# Tuning a nanobody against an ImmA/IrrE family metallo-endopeptidase

Our target was an ImmA/IrrE family metallo-endopeptidase from Corynebacterium argentoratense, possibly just one domain of it: MVPRMKRVGVMTTISSPELEAAAQDLGVRIISHTGGRRGYYDEKTRTISLRTDLEGRYYRCTLAHELGHAIFGHDRCNDAHYERKADEWAAGILISASAYQFEETVHGPNRSIIAYNLDVTEHMLSVWLDIVQRKGLLPVV

Our starting binder was this nanobody: QVQLVESGGGLVQAEGSLRLSCLVSGDIFSTASLGWYRQAPGKQREFVARINSEGNTNYADSVRGRFTISKDNSKKTLYLQMGSLQPEDTAVYYCRLIQMLGYWGQGTQVTVSS

Folding the sequences together gives this model.
Amino acid sequence: MVPRMKRVGVMTTISSPELEAAAQDLGVRIISHTGGRRGYYDEKTRTISLRTDLEGRYYRCTLAHELGHAIFGHDRCNDAHYERKADEWAAGILISASAYQFEETVHGPNRSIIAYNLDVTEHMLSVWLDIVQRKGLLPVV
Amino acid sequence: QVQLVESGGGLVQAEGSLRLSCLVSGDIFSTASLGWYRQAPGKQREFVARINSEGNTNYADSVRGRFTISKDNSKKTLYLQMGSLQPEDTAVYYCRLIQMLGYWGQGTQVTVSS
Repeated sequence: MVPRMKRVGVMTTISSPELEAAAQDLGVRIISHTGGRRGYYDEKTRTISLRTDLEGRYYRCTLAHELGHAIFGHDRCNDAHYERKADEWAAGILISASAYQFEETVHGPNRSIIAYNLDVTEHMLSVWLDIVQRKGLLPVV
Repeated sequence: QVQLVESGGGLVQAEGSLRLSCLVSGDIFSTASLGWYRQAPGKQREFVARINSEGNTNYADSVRGRFTISKDNSKKTLYLQMGSLQPEDTAVYYCRLIQMLGYWGQGTQVTVSS
């Protein structure tokens, strides 16, 4: 998977406004809710809902994860395969291999610091690292 | 590199049928989420139909029951069978590999005359 360059000519990571624009481009609504899960996606209505208290990296990672469900047309809750696929897609668009390498060089393998500086949750960084380990190469977007 | 080539558009009378095709180059076809979108004159692009890698489909309400999305993995081809066409279905129809954000083909024109 890749973009860039062309797509991978450079960049890099997708911002929350860009994720919102991508949802709109795909015909997916974004709404909000209070309490409960951080986010969910309803395939029948093609709607992402995000919990109102999400800020910063939690908003960004949750939105990317739910957009992954929308992209793959996931129509069941609590399906472990669907959750993993949404996470892996999100990790690939949120984390740049070059940005990770820079952070690890500067701060060592401190996951909390690296995740903070990459503007992702530690969970999402862990997903990305598992992809790198399994596939033997850095994710490309 | 992935390329999408739409075909099968044309002029058809109301209540008629057309079948659109989209040839997808690359190895990603069988695992991809694929869809059709359309843009009518003066309107924003809108979702028409999607089929995911498991074969599950979703349709816009305006076309449900009239259009059928399908795919043939061996030919790497996505189809949209359009029946009971109405003038409101007149649009440029685009095939999409949905997981590639922002990636669009050239589209194929469908014109439904009354």

Numbering runs sequentially along each chain, with no antibody scheme applied. Every structure and outcome you will see was computed rather than measured.

The site was largely helical. The target offered nonpolar side chains at Ala22, Leu26, Ile71, Phe72 and Trp89, and charges at Asp25, the loop residue Glu43 and the strand residue Arg46. The nanobody met it with all three CDR loops and some framework. Each step made one substitution in the best design so far, the incumbent.

## 1. L101G

Given L101G, the binder was predicted to bind far worse. Leu101, in CDR3, had rested against the target's Ala22 and Trp89, and with glycine no reliable binding pose emerged. Removing the side chain presumably uncovered that nonpolar patch and loosened the loop.

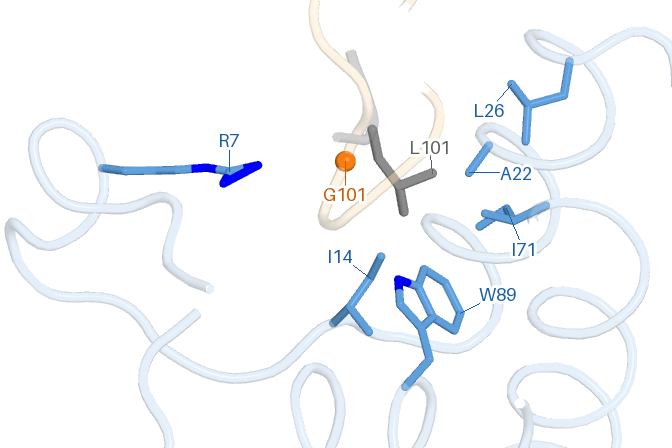
L101G laid onto the earlier pose, with the old side chain gray, the new residue orange and target residues, including Ala22 and Trp89, blue. Dashes in these pictures mark polar contacts in a single prediction; the discussion ignores those that don't recur across predictions.

## 2. R96H

According to the structural model, R96H sharply decreased binding. Arg96 in CDR3 had formed a salt bridge with the target's Asp25, and the variant could not be placed with confidence. Histidine is shorter and mostly neutral, so it probably lacked both the reach and the charge.

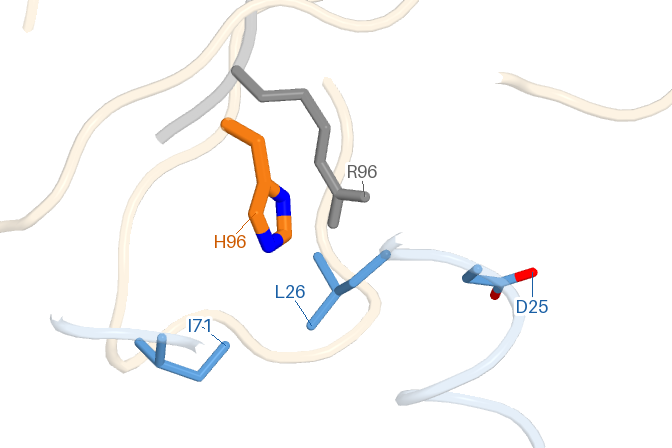
R96H near the target's Asp25, Leu26 and Ile71.

## 3. Q99N

For the Q99N variant, predicted binding strength shrank dramatically. Gln99 in CDR3 had lain against the target's Phe72, whereas asparagine left the pose uncertain. Both carry an amide, which suggests that glutamine's extra carbon mattered for reaching the ring.

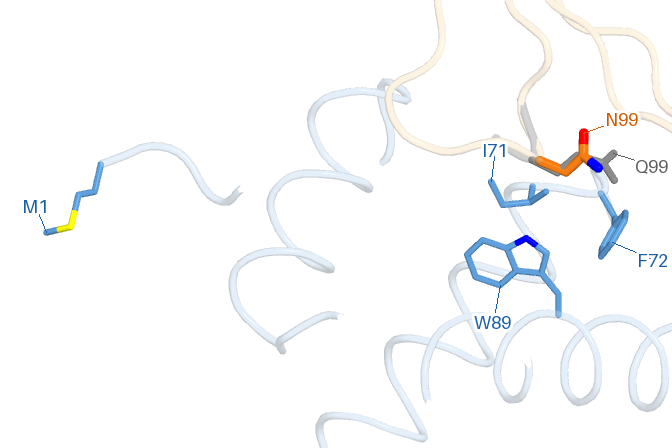
Q99N with the target's Ile71, Phe72 and Trp89.

## 4. R50Q

With R50Q in place, modelled binding was stronger than for the incumbent. Arg50 in CDR2 had paired with the target's Glu43, but it also sat near the target's positive Arg46. Glutamine instead hydrogen-bonded to Arg46 and to the backbone of Ala70 and Ile71.

There were costs. Besides the salt bridge, the binder lost Ser33's packing on Phe72, Asn52's hydrogen bond to the Gly73 backbone and Glu54's packing on Tyr82. Turning a repulsive neighbour into a partner apparently outweighed them, and R50Q was carried forward.

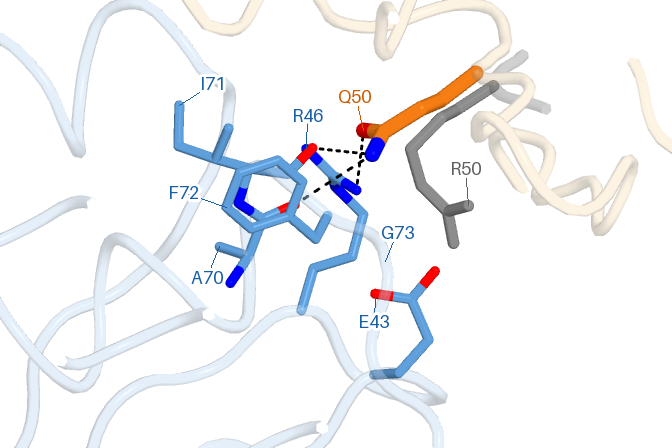
R50Q among the target's Glu43, Arg46, Ala70 and Ile71.

## 5. L101I

Swapped into the incumbent, L101I impaired predicted binding. Isoleucine touched the target's Ala22 and Trp89 just as leucine had, so the contacts do not explain the loss. Branching closer to the backbone may have made a poorer fit.

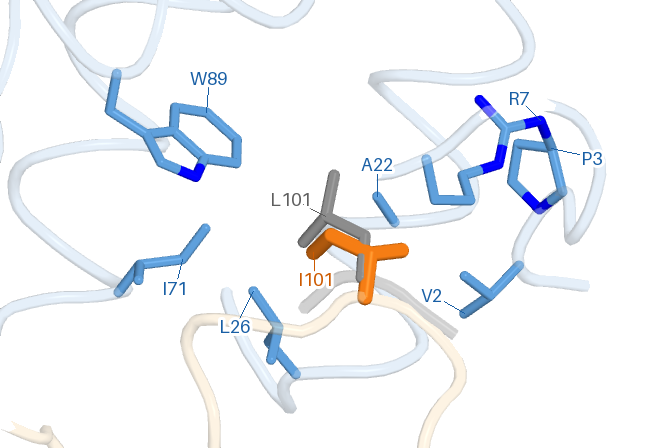
L101I beside the target's Ala22, Leu26 and Trp89.

## 6. L101F

With L101F, recognition of the target was expected to continue roughly unaltered. Phenylalanine kept the target's Ala22 but let go of Trp89, and the pose shifted. The binder's Met100 now met Ile14 and Ala22, and its Asn52 regained the Gly73 backbone, while its Gln50 lost the bonds to Ala70 and Ile71. Gains and losses seemed to cancel, and leucine stayed.

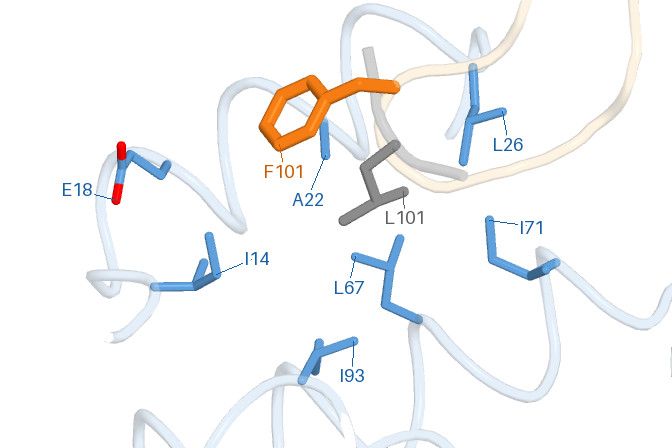
L101F near the target's Ile14, Ala22 and Ile71.

## 7. S53D

Given S53D, the binder was predicted to bind better. Ser53 in CDR2 had only grazed the target's Lys85, but aspartate made a salt bridge with it. The binder's Asn52 also settled against Phe72. Supplying a partner for that positive charge was the likely benefit, and S53D joined R50Q in the incumbent.

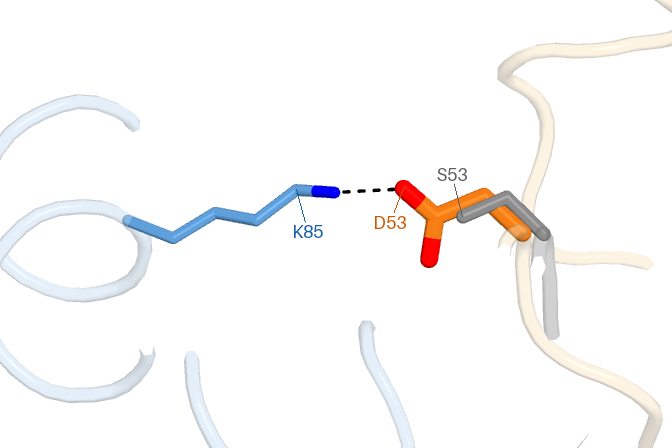
S53D and the target's Lys85.

## 8. I28V

According to the model, I28V left binding essentially unaffected. Neither isoleucine nor the smaller valine at this CDR1 position kept steady contact with the target, so there was probably little to lose. Isoleucine remained.

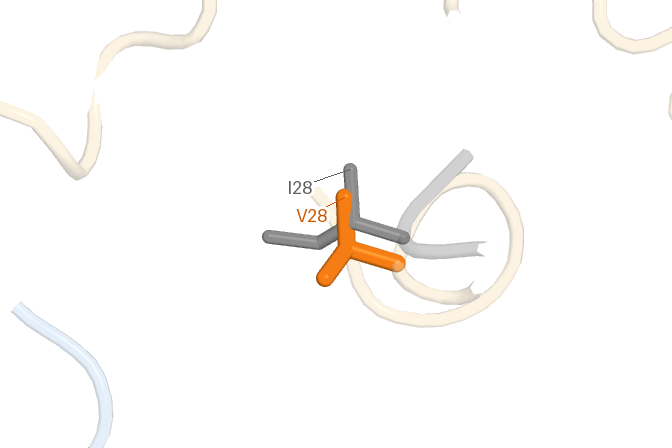
I28V, with no target residue close enough to draw.

## 9. N58Q

For the N58Q variant, computed binding strength fell. Asn58 in CDR2 had packed against the target's Glu43 and hydrogen-bonded to both its backbone and its side chain. Glutamine kept the packing and the backbone bond but lost the side-chain bond. Here the extra carbon seemingly carried the amide out of position.

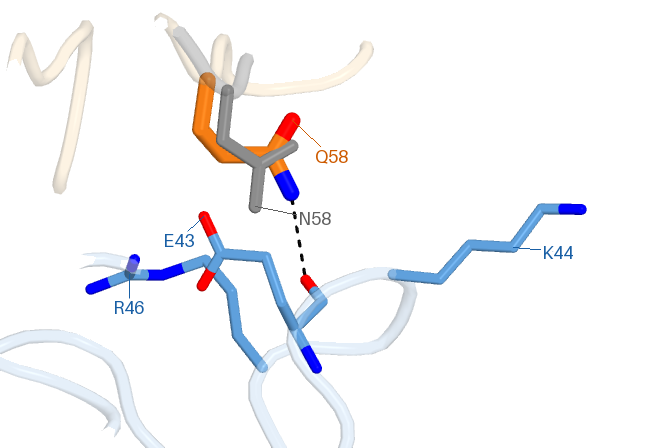
N58Q alongside the target's Glu43, Lys44 and Arg46.

## 10. N52Q

With N52Q in place, predicted binding was far weaker than for the incumbent. Asn52 in CDR2 had nestled against the target's Phe72 and hydrogen-bonded to its backbone. Glutamine gave no dependable pose, perhaps because so close a fit left no room for a longer side chain.

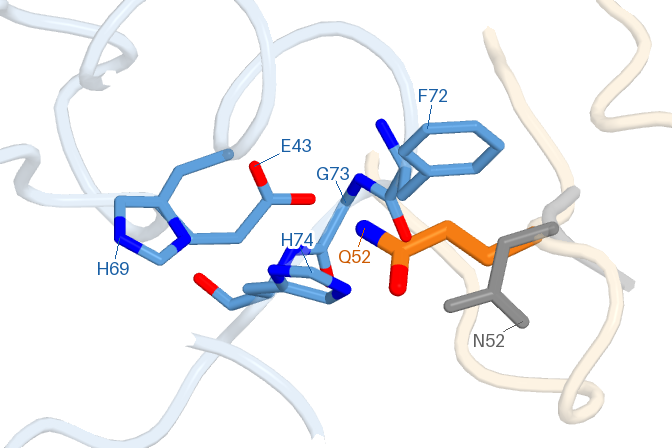
N52Q laid onto the earlier pose, near the target's Phe72, Gly73 and His74.

## 11. N58D

Swapped into the incumbent, N58D severely impaired modelled binding. Where Asn58 had bonded to the target's Glu43, aspartate yielded no convincing complex. It matches asparagine in size, but lacks the amide's donor hydrogens and would probably repel the glutamate. Together with step 9, this suggested that both length and chemistry counted here.

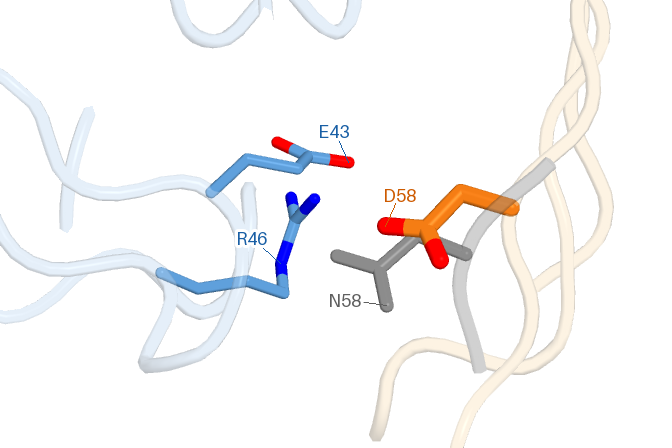
N58D with the target's Glu43 and Arg46.

## 12. I98G

With I98G, recognition was expected to deteriorate greatly. Ile98 in CDR3 had leaned on the target's Ile71, and the glycine variant found no well-defined pose. As at position 101, lost nonpolar bulk and a floppier loop were plausible causes.

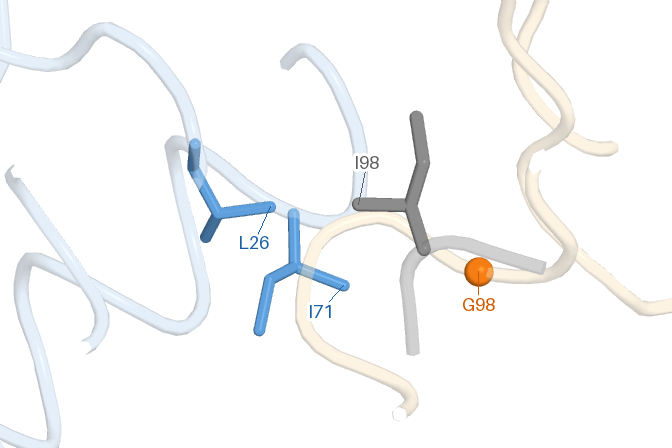
I98G laid onto the earlier pose, by the target's Leu26 and Ile71.

## 13. L101F

Given L101F again, now alongside Asp53, the binder was predicted to bind far worse. Phenylalanine retained leucine's partners, the target's Ala22 and Trp89, and added Ile14, while the pose shifted. Those contacts do not account for the drop. Notice that the same substitution was neutral in step 6: the ring may require a repositioning that suited this incumbent less well.

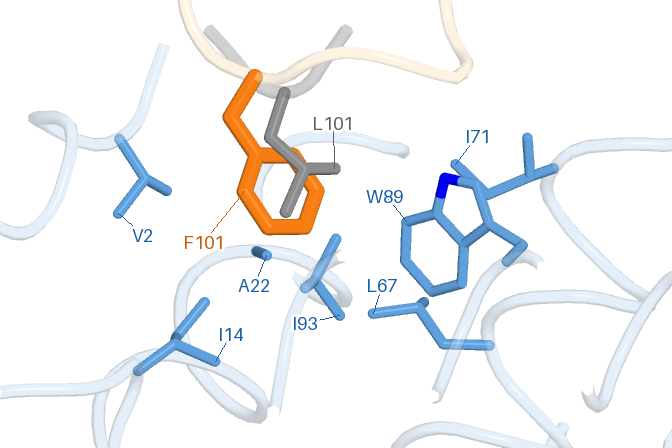
L101F among the target's Ile14, Ala22 and Trp89.

## 14. I98L

According to the model, I98L increased binding. Isoleucine had packed against the target's Ile71, whereas leucine merely brushed Ile71 and Leu26, and the pose moved. Such light contact does not explain the gain. Possibly leucine kept the bulk that glycine lacked while letting CDR3 sit more comfortably. I98L was carried forward with R50Q and S53D.

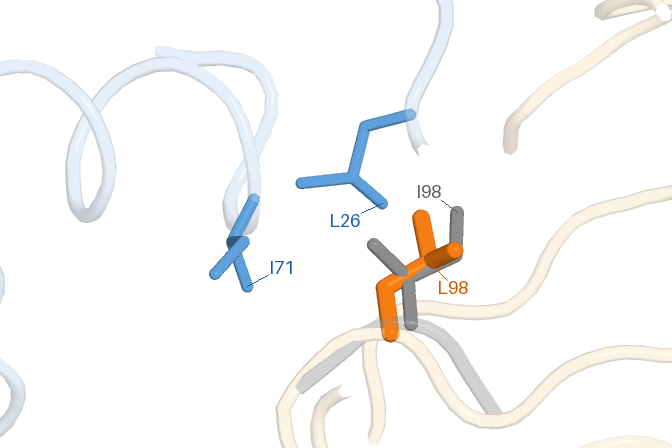
I98L near the target's Leu26 and Ile71.

## 15. S33R

For the S33R variant, predicted binding strength dropped steeply. Ser33 in CDR1 had hydrogen-bonded to the backbone of the target's Ile71 and touched Phe72. With arginine, no trustworthy pose appeared, most likely because a long, charged side chain could not fit where serine had.

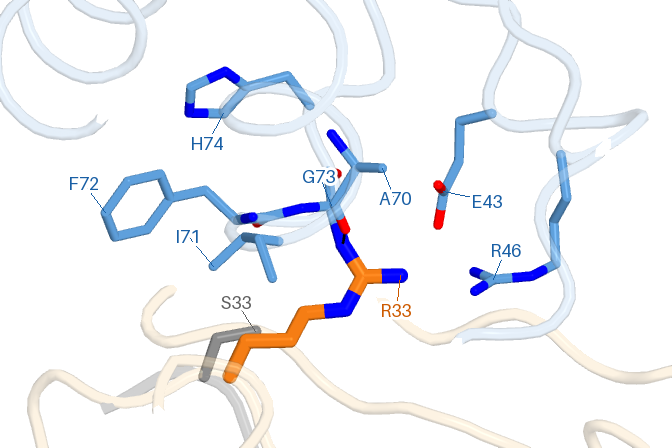
S33R with the target's Glu43, Arg46, Ile71 and Phe72.

## 16. N52L

With N52L in place, modelled binding was much weaker than for the incumbent, and the pose was unresolved. Leucine resembles asparagine in shape, but its side chain cannot replace Asn52's hydrogen bond to the backbone of the target's Phe72. Since glutamine also fared badly, the position seemed to need an amide of just this length.

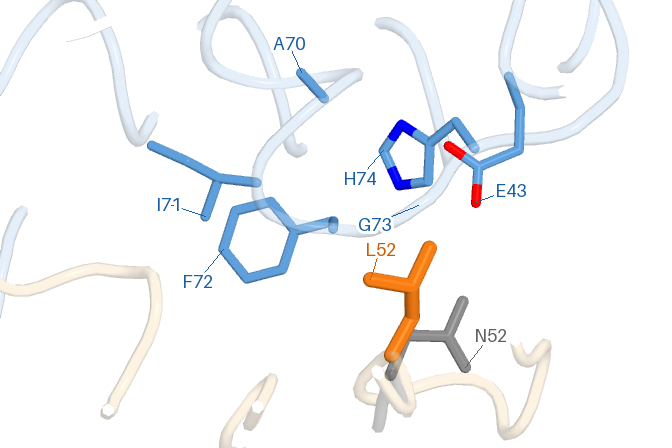
N52L laid onto the earlier pose, near the target's Ile71, Phe72 and Gly73.

## 17. I28Y

Swapped into the incumbent, I28Y did not appreciably alter predicted binding. Even a large aromatic side chain made no lasting contact with the target. As with valine, this CDR1 position appeared to lie outside the working interface, and isoleucine stayed.

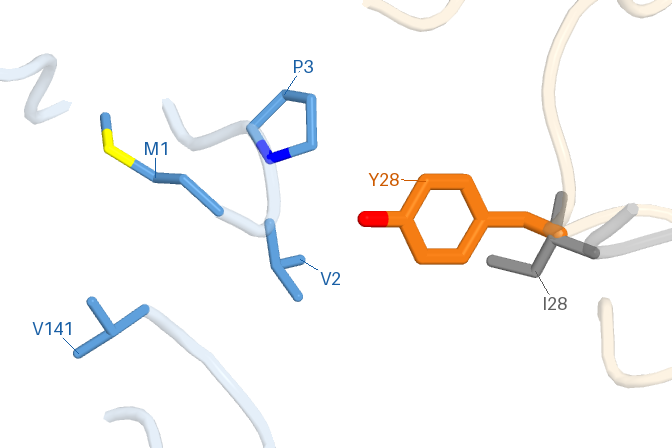
I28Y with the target's Met1, Val2, Pro3 and Val141.

## What this target wants from a binder

The best design combined R50Q+S53D+I98L. It had a confidently modelled interface and was predicted to bind far better than the start.

Here is its sequence: QVQLVESGGGLVQAEGSLRLSCLVSGDIFSTASLGWYRQAPGKQREFVAQINDEGNTNYADSVRGRFTISKDNSKKTLYLQMGSLQPEDTAVYYCRLLQMLGYWGQGTQVTVSS

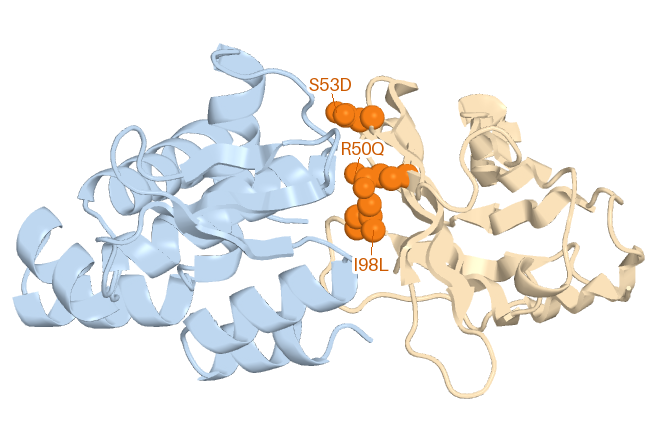
The final complex, with the target pale blue, the binder pale orange and side chains that differ from the start as orange spheres.

The predictions favored compact, precisely placed polar side chains in CDR1 and CDR2. The binder's Ser33, Gln50 and Asn52 bonded to the target's backbone from Ala70 to Phe72, with Gln50 also engaging Arg46. Asn58 supplied a short amide for the target's Glu43, and Asp53 a negative charge for its Lys85.

In CDR3, they favored Arg96 opposite the target's Asp25, Gln99 along Ile71, Phe72 and Trp89, and leucine at both 98 and 101, the latter covering Ala22 and Trp89. The binder's Tyr37, Phe47, Glu54 and Met100 also made contacts, with Leu26, Arg46, Tyr82 and Met5 respectively, but were never varied. Position 28 was indifferent to both substitutions tried.

The predictions argued against positive charge beside the target's Arg46 and negative charge facing its Glu43. On the binder, they disfavored bulk at 33, longer amides at 52 and 58, leucine at 52, shorter side chains at 96 and 99, and glycine at 98 or 101. At 101, even other nonpolar side chains did no better than leucine, and usually worse.